The starting design is an 88-residue helical minibinder that lays its second and third helices against large ribosomal subunit protein uL23c from Ceramiales. All structures and binding changes described here come from computational assessment of predicted interfaces, not from measurement.

Target sequence: MKKNNIENIIDLIKDPIITDKTTKNIENNVYYFNVQRKSNKENIKKAIEYIFNVEVKTVNTLNSSPKTKTVGKNKGNLTRYKKAIVKLKDGHRIKLFEDN

Starting binder sequence: PVEDAMEAAIEFALEGKVEEYRESAARVRNRLYRAGLTRRNIRIIKKLFRLIKRLLKVLVRGEVSPEERAELRQMGRDILAEVREALQ

Computed backbone of the complex, before any changes:
Amino acid sequence: MKKNNIENIIDLIKDPIITDKTTKNIENNVYYFNVQRKSNKENIKKAIEYIFNVEVKTVNTLNSSPKTKTVGKNKGNLTRYKKAIVKLKDGHRIKLFEDN
Amino acid sequence: PVEDAMEAAIEFALEGKVEEYRESAARVRNRLYRAGLTRRNIRIIKKLFRLIKRLLKVLVRGEVSPEERAELRQMGRDILAEVREALQ
């Protein structure tokens, strides 16, 4: 039984990315999330499927650029996330983000 | 109202029935989207998501302490208070 492994997988998904642009992509069954930088696509897929009870078709990840400017140094929130682009299989929707 | 259904759904989720919470949260999110994607409303939607994760961890563990149960109920009440204020 891998209970701790599943809890760790759930924590890979930090927050949904909710903007006007990402909201439009929901029509195409595409969802954006901030995920831990160390996560891999297989575990992101498992996490999304478990959190939302859906089937995922593809996962792509994008690394965000680290802050490189020294002007206005802010050390808070130094945990770096990456973006996950998640497309669900046809007929699956994430209800939390679906328009009705 | 949708707010009352969500409070009941949290109790079902603590007994292992998380889908009712997912559906209630989705209805709340839809009302927030219709009211606008303000910073406040986006923050509330993210809190709905974080509560899903917390409830699923309880389900995976198969147990919840009285302290954690009270904390989860309070998280739900706090979210509902923000929703009611946002939808006025």
């Amino acid at each position: 039984m891998k209970k701790n492994n599943i809890e760790n997988i759930i924590d890979l998904i930090k927050d949904p990315i909710i903007t006007d642009k990402t909201t439009k992509n929901i029509e195409n069954n595409v969802y954006y999330f901030n995920v831990q930088r160390k996560s891999n696509k297989e575990n992101i897929k498992k996490a999304i499927e478990y959190i939302f009870n859906v089937e995922v078709k593809t996962v792509n990840t994008l690394n965000s650029s680290p802050k490189t400017k020294t002007v206005g140094k802010n050390k808070g929130n130094l945990t770096r996330y990456k973006k996950a682009i998640v497309k669900l299989k046809d007929g699956h929707r994430i209800k939390l983000f679906e328009d009705n | 109202p949708v707010e009352d259904a969500m409070e009941a759904a949290i109790e079902f989720a603590l007994e292992g029935k998380v889908e009712e919470y997912r559906e209630s949260a989705a209805r709340v999110r839809n009302r927030l989207y219709r009211a606008g994607l303000t910073r406040r409303n986006i923050r509330i939607i993210k809190k709905l998501f974080r509560l899903i994760k917390r409830l699923l961890k309880v389900l995976v563990r198969g147990e919840v302490s009285p302290e954690e149960r009270a904390e989860l109920r309070q998280m739900g009440r706090d979210i509902l208070a923000e929703v009611r204020e946002a939808l006025q």

On binder helix 2, Glu19 and Glu23 form salt bridges with target Lys95, while Arg22 hydrogen-bonds to the target backbone at Tyr50 and Ile51, and Arg29 does so from Leu96 to Glu98. Binder Leu37, in the connecting loop, joins Ile42 and Ile45 of helix 3 around target Ile18. Further along helix 3, Phe49 rests among target Ile13, Asp15, Pro16 and Phe52, and basic side chains meet target Glu7, Asp11 and Asp15.

## Trial 1: position 45

For the binder in complex with the target, p.Ile45Thr is predicted to enhance affinity. On helix 3, isoleucine touches only target Ile18, whereas threonine also meets Leu96 and Phe97. The smaller side chain may let this target segment settle closer, although binder Glu23 loses its salt bridge to target Lys95. The variant becomes the current lead.

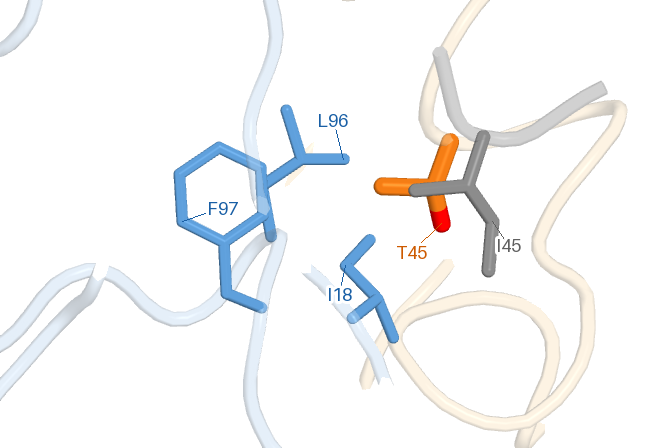
Close-up of p.Ile45Thr, with the old side chain in gray, the new one in orange, and target Ile18, Leu96 and Phe97 in blue. Only one of the repeated predictions is pictured each time, with dashes for its possible hydrogen bonds; the discussion ignores those that don't recur across predictions.

## Trial 2: positions 5, 39, 50 and 60

The variant combining p.Ala5Glu, p.Arg39Pro, p.Arg50Asn and p.Val60Ala is a better predicted binder than the current lead. Proline at the start of helix 3 gives up the extensive contacts that Arg39 makes in the lead, including those with target Ile18, Thr23 and Phe97. Binder Glu5 lies outside the interface, and Asn50 and Ala60 only graze it. The pose shifts, bringing binder Glu19 to target Lys95 and binder Arg22 to target Ile51 and Phe52. This reseating may explain the gain, but no edit is isolated. All four are carried forward.

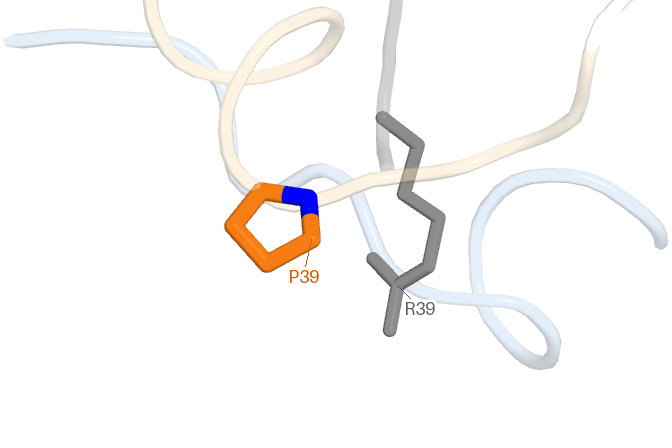
Close-up of p.Arg39Pro, with the old binder laid onto the new pose and no target residue near enough to draw.

## Trial 3: position 48

The edit modeled here is p.Leu48Trp, and it appears to impair binding severely. Leucine on helix 3 rests against target Leu96, but tryptophan finds no lasting contact, and binder Glu19 loses target Lys95. The indole is probably too bulky for this site, and the edit is dropped.

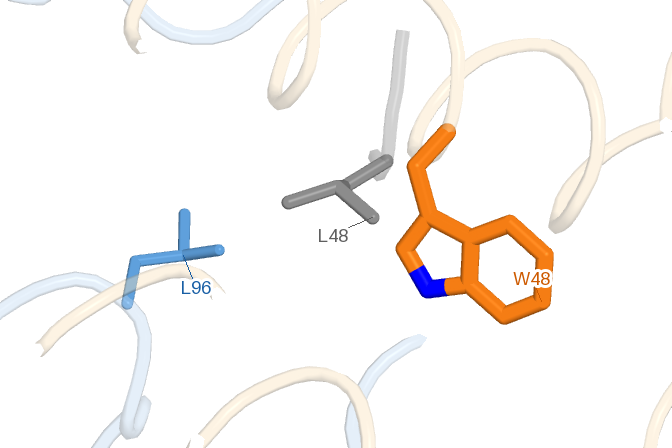
Close-up of p.Leu48Trp beside target Leu96.

## Trial 4: positions 19, 22, 30 and 37

Together, p.Glu19Gln, p.Arg22Trp, p.Asn30Lys and p.Leu37Lys greatly reduce predicted affinity. Neutral Gln19 loses the salt bridge to target Lys95, and Trp22 exchanges backbone bonds at target Tyr50 and Ile51 for contacts from Ile94 to Leu96. The lysines pair with target Asp99 and Asp20, but binder Arg29 loses its backbone bonds. The new charge pairs apparently cannot offset the losses, and the current lead stands.

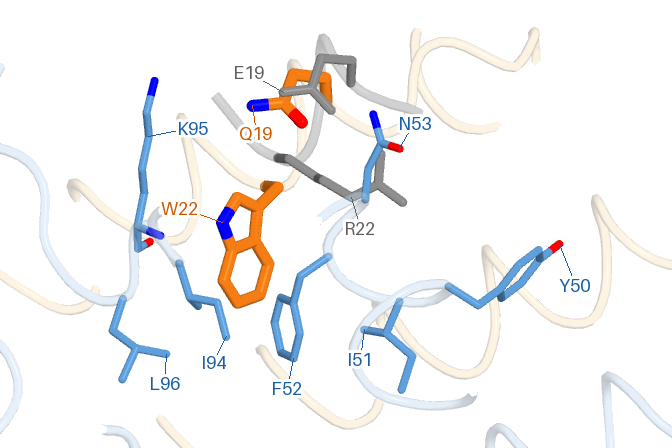
Close-up of p.Arg22Trp and p.Glu19Gln with target Tyr50 to Asn53 and Ile94 to Leu96.

## Trial 5: positions 22, 23, 53 and 57

The variant carrying p.Arg22Asn, p.Glu23Arg, p.Lys53Glu and p.Lys57Tyr is predicted to be a far worse binder than the current lead. It cannot be placed reliably on the target, so its contacts are unknown. The edits remove the side chains that pair with target Lys95 and Asp11 and bond to the target backbone at Ile13, Tyr50 and Ile51. The charge reversals may add repulsion. None is kept.

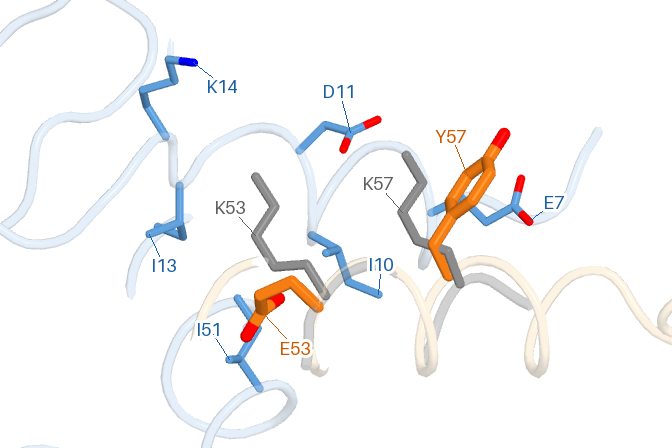
Close-up of p.Lys53Glu and p.Lys57Tyr laid onto the earlier pose, with target Glu7, Ile10, Asp11 and Ile13.

## Trial 6: positions 26, 29, 42 and 46

Modeled together, p.Ala26Ile, p.Arg29Met, p.Ile42Met and p.Lys46Ile appear to weaken binding greatly. Met29 still touches target Leu96 but cannot reproduce arginine's backbone bonds to target Phe97 and Glu98 or its salt bridge to Asp99. Binder Ile26 gains target Phe52, Met42 keeps target Ile18, and Ile46 loses target Pro16. The lost polar contacts are a plausible cause, and the set is discarded.

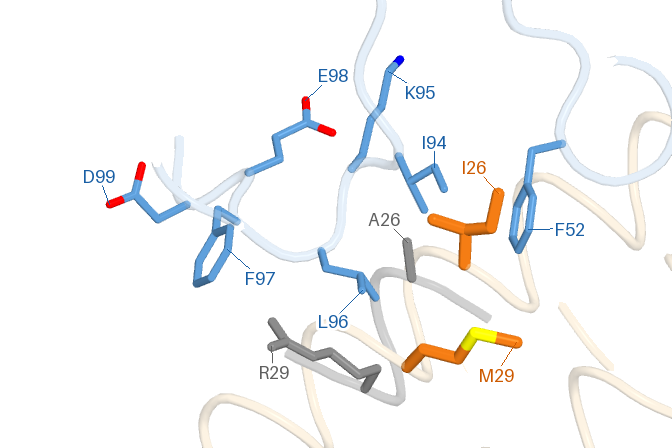
Close-up of p.Arg29Met and p.Ala26Ile with target Phe52 and Ile94 to Asp99.

## Trial 7: position 29

Alone, p.Arg29Met is computed to be a strongly affinity-reducing change. Methionine again retains only target Leu96, and a new salt bridge from binder Arg34 to target Asp99 does not compensate. This edit could therefore account for the preceding result, probably because the guanidinium group secures the target's C-terminal segment. Arg29 stays.

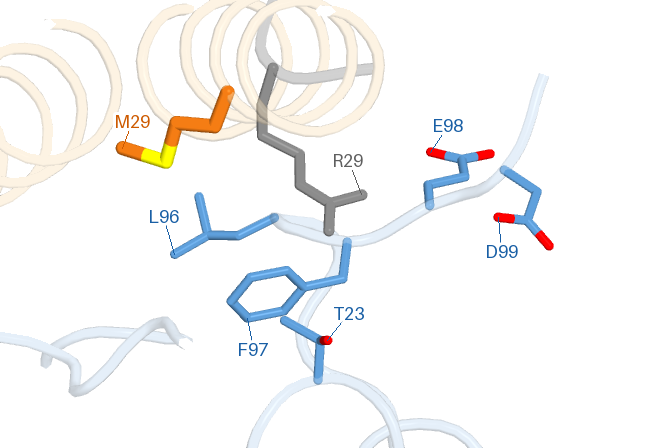
Close-up of p.Arg29Met with target Thr23 and Leu96 to Asp99.

## Trial 8: positions 22, 37 and 49

With p.Arg22Met, p.Leu37Ile and p.Phe49Leu, the design is expected to bind much less well than the current lead. Met22 keeps target Phe52 but makes no backbone bonds, and Ile37 only brushes target Ile18 and Thr23. Leu49 touches target Phe52 and Leu96 while losing Ile13, Asp15 and Pro16, suggesting that it underfills the aromatic ring's site. Any of these losses may contribute, and the lead is unchanged.

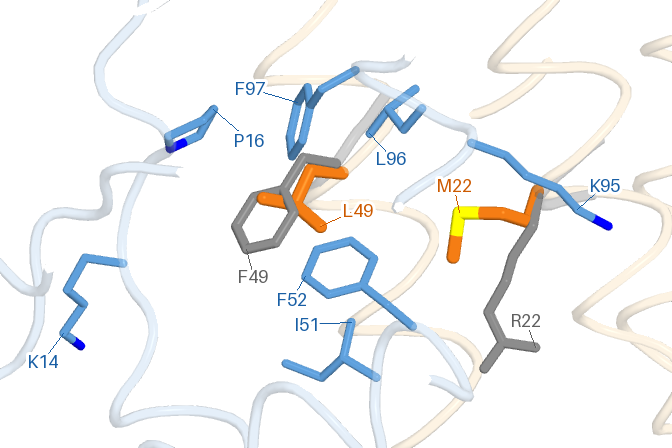
Close-up of p.Phe49Leu and p.Arg22Met with target residues including Pro16, Ile51, Phe52 and Leu96.

## Trial 9: position 45

Here the model examines the reversion p.Thr45Ile, which appears to impair binding. Isoleucine keeps target Ile18 and Phe97 but loses Leu96, and binder Leu37 parts from target Asp20. The result agrees with trial 1, suggesting that threonine still fits better after the shift in pose. Thr45 is retained.

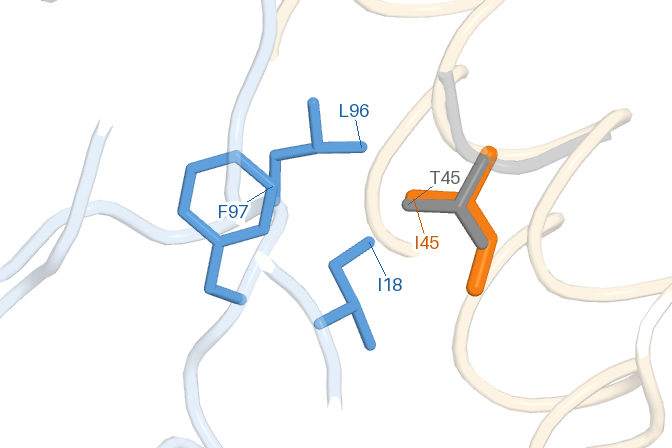
Close-up of p.Thr45Ile with target Ile18, Leu96 and Phe97.

## Trial 10: positions 29, 48 and 49

The combination of p.Arg29Lys, p.Leu48Trp and p.Phe49Trp sharply lowers predicted affinity. Lys29 preserves the charge yet loses the bonds to target Phe97, Glu98 and Asp99, so arginine's geometry seems to matter. Trp49 adds target Lys14 and Ile51, and Trp48 touches target Leu96. Because Trp48 is already unfavorable alone, the effects of the other edits remain unresolved. None is adopted.

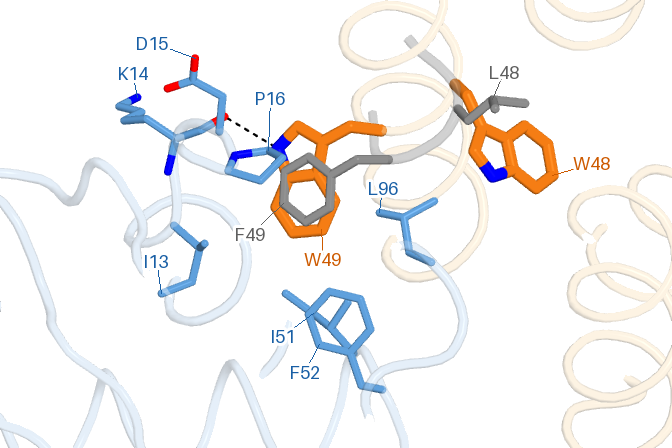
Close-up of p.Phe49Trp and p.Leu48Trp with target Ile13 to Pro16, Ile51, Phe52 and Leu96.

## Trial 11: position 56

The p.Leu56Ser variant is predicted to be about as good a binder as the current lead. Leucine on helix 3 lies against target Tyr50 and Ile51, whereas serine hydrogen-bonds to the Ile51 backbone. Binder Ala60 also settles onto target Ile6 and Tyr50. These gains may balance the lost packing, and the lead keeps Leu56.

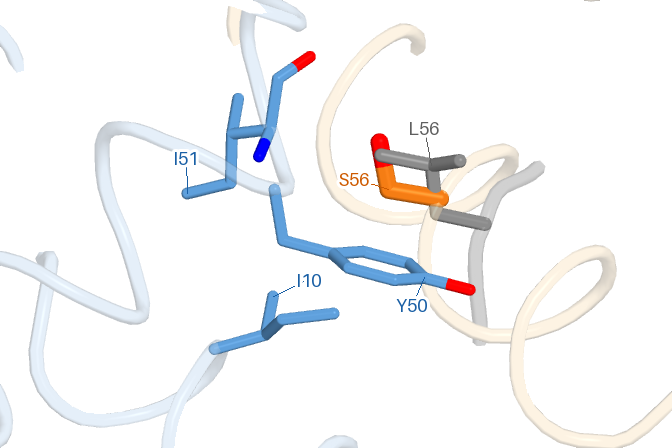
Close-up of p.Leu56Ser with target Ile10, Tyr50 and Ile51.

## Trial 12: position 45

When p.Thr45Glu is modeled, binding appears to suffer greatly. Threonine's contacts with target Ile18, Leu96 and Phe97 dwindle to a glancing one with Leu96, and binder Glu19 and Glu23 both lose target Lys95. A carboxylate is probably costly among such hydrophobic neighbors. The edit is dropped.

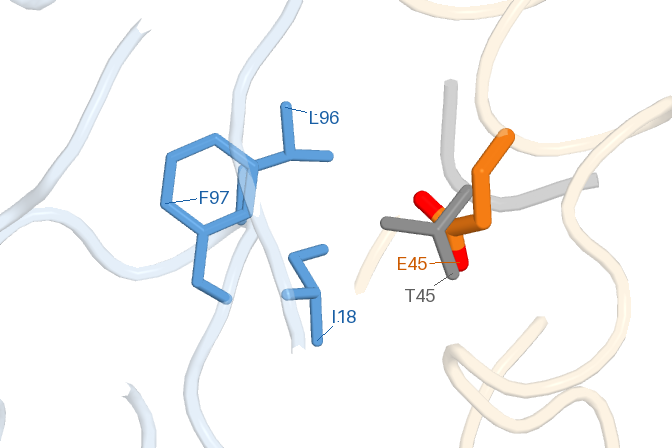
Close-up of p.Thr45Glu with target Ile18, Leu96 and Phe97.

## Trial 13: positions 26, 33 and 45

Jointly, p.Ala26Met, p.Tyr33Phe and p.Thr45Ile cause a large fall in computed affinity. Met26 keeps target Lys95, Phe33 meets target Asp99, and Ile45 again loses target Leu96. The penalty exceeds that of the reversion alone, and the contacts do not clearly explain why. The current lead stands.

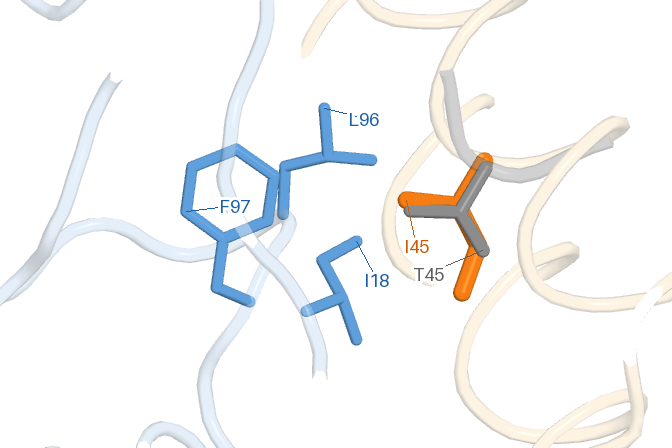
Close-up of p.Thr45Ile beside target Ile18, Leu96 and Phe97.

## Trial 14: positions 25, 37 and 56

The variant bearing p.Ala25Tyr, p.Leu37His and p.Leu56Tyr is a far poorer predicted binder than the current lead. In the loop, His37 hydrogen-bonds to target Asp20 but abandons Ile18 and Thr19. Tyr25 reaches target Leu96, which binder Thr45 loses, and Tyr56 adds a backbone bond to target Ile51. Lost loop packing or crowding by the rings could outweigh the new bonds. The set is discarded.

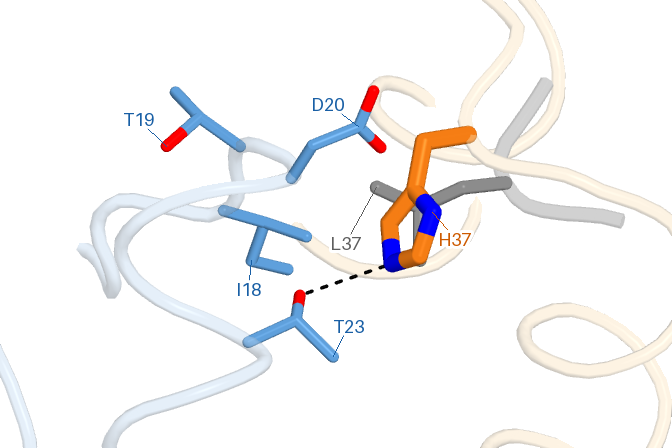
Close-up of p.Leu37His with target Ile18, Thr19, Asp20 and Thr23.

## Trial 15: positions 22, 37, 49 and 50

This model contains p.Arg22Ile, p.Leu37Tyr, p.Phe49Leu and p.Asn50Trp, which appear to impair binding severely. Ile22 loses the backbone bonds to target Tyr50 and Ile51, and Leu49 loses target Ile13 and Asp15. Tyr37 meets target Ile18 and Thr23, while Trp50 only skims the surface. As in trial 8, positions 22 and 49 change together, so their costs cannot be separated. Nothing is carried forward.

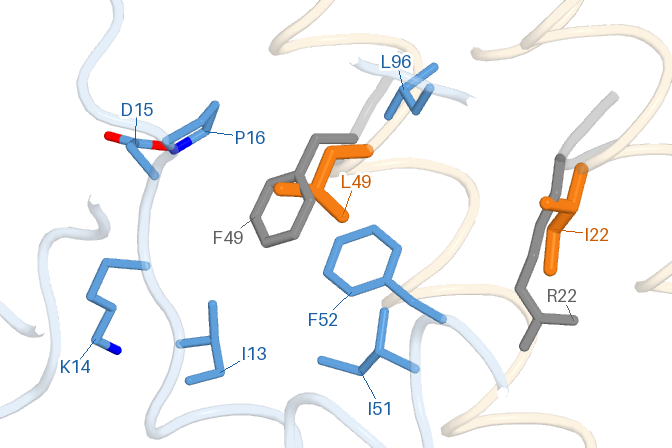
Close-up of p.Phe49Leu and p.Arg22Ile with target Ile13 to Pro16, Ile51, Phe52 and Leu96.

## Trial 16: positions 26, 45 and 46

In the complex, p.Ala26Asn, p.Thr45Phe and p.Lys46Leu are together predicted to reduce affinity greatly. Phe45 retains only target Ile18, and Leu46 loses target Asp15. Asn26 still touches target Lys95, but the salt bridges to that lysine disappear. The large ring may displace the target segment around Leu96 and Phe97. The lead is unchanged.

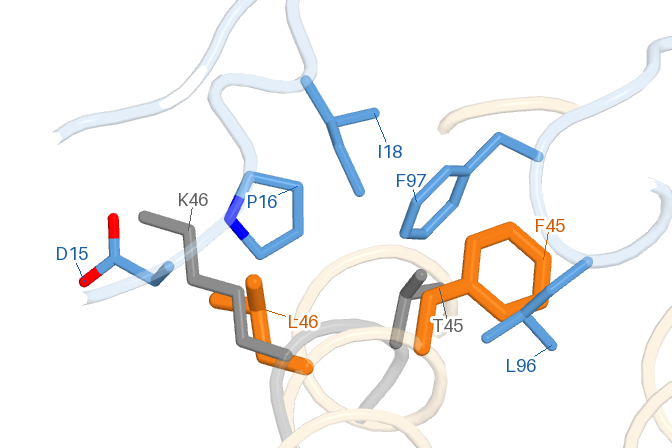
Close-up of p.Thr45Phe and p.Lys46Leu with target Asp15, Pro16, Ile18, Leu96 and Phe97.

## Trial 17: position 23

The p.Glu23Lys variant is computed to be a worse binder than the current lead. The salt bridge from this helix 2 position to target Lys95 is lost, with no replacement and no contact changes elsewhere. This points to a useful charge pair, and Glu23 stays.

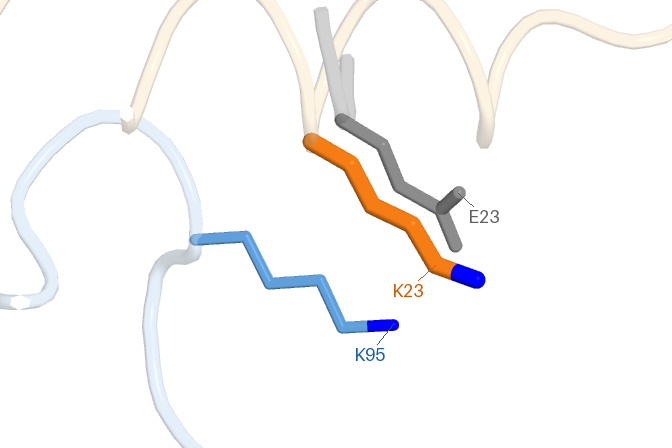
Close-up of p.Glu23Lys with target Lys95.

## Trial 18: positions 22, 33 and 45

The edits modeled in this case are p.Arg22Glu, p.Tyr33Lys and p.Thr45Ile, and they appear to enhance binding. Position 22 transfers its backbone bonds from target Tyr50 and Ile51 to Lys95 and Leu96. Where tyrosine only grazed target Ile18, Lys33 lies against target Thr23 and pairs with Asp99. Binder Asn30 takes over from Arg29 in bonding to target Glu98, and Ile45 touches only target Ile18.

Since the reversion alone is unfavorable, the gain plausibly comes from one or both helix 2 edits, whose charges complement the target's C-terminal segment. All three edits enter the current lead.

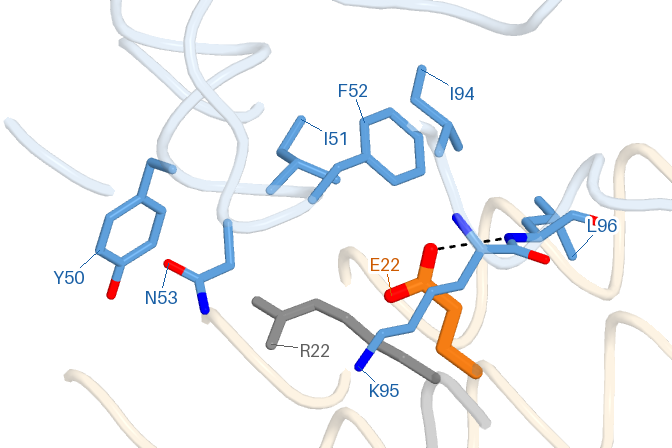
Close-up of p.Arg22Glu with target Tyr50 to Asn53 and Ile94 to Leu96.

## Trial 19: position 57

The edit p.Lys57Ile is predicted to be roughly affinity-neutral. Isoleucine on helix 3 preserves the packing against target Glu7 and Ile10 but loses the salt bridge to Asp11. That charge pair may add little beyond the packing. The current lead keeps Lys57.

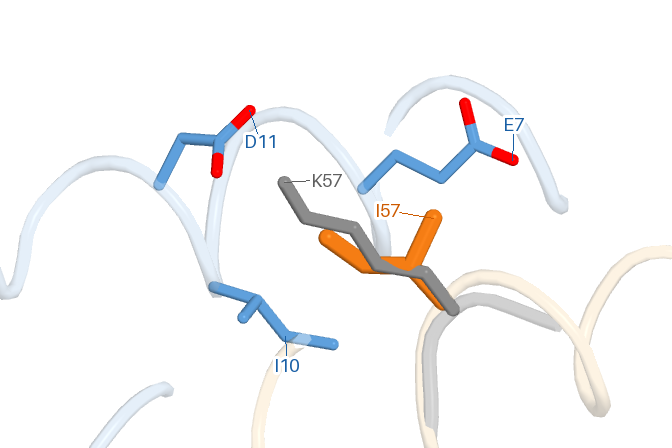
Close-up of p.Lys57Ile with target Glu7, Ile10 and Asp11.

## The final design and the target's preferences

The best design is that of trial 18, predicted to bind far better than the start, with a confidently modeled interface. It carries p.Ala5Glu, p.Arg22Glu, p.Tyr33Lys, p.Arg39Pro, p.Arg50Asn and p.Val60Ala, with position 45 back at isoleucine.

Final binder sequence: PVEDEMEAAIEFALEGKVEEYEESAARVRNRLKRAGLTPRNIRIIKKLFNLIKRLLKVLARGEVSPEERAELRQMGRDILAEVREALQ

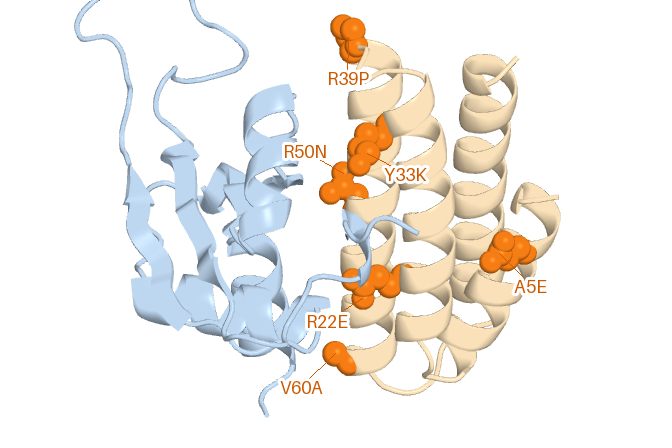
The final complex, with the target in pale blue, the binder in pale orange and side chains that differ from the start as orange spheres.

The predictions favor a polar helix 2 that matches the charges and backbone of the target from Lys95 to Asp99. Single edits support arginine at binder position 29 and glutamate at 23. Glu22 and Lys33 are supported only in combination, and Glu19 supplies a further salt bridge to target Lys95.

In the binder's loop and helix 3, the predictions favor modestly sized, uncharged side chains near target Ile18 and Leu96: Leu37, Ile42, Leu48, and threonine or isoleucine at 45. Threonine is preferred in direct comparisons but is untested alongside Glu22 and Lys33. Binder Phe49 covers the patch around target Pro16 and Phe52, although the evidence for it, as for Leu37 and Ile42, comes from grouped edits. Binder positions 56 and 57 tolerate serine and isoleucine, respectively.

The predictions disfavor losing arginine's hydrogen bonds at binder position 29, a positive charge at 23, a negative charge at 45, and a bulky aromatic ring at 48 or, less certainly, at 45.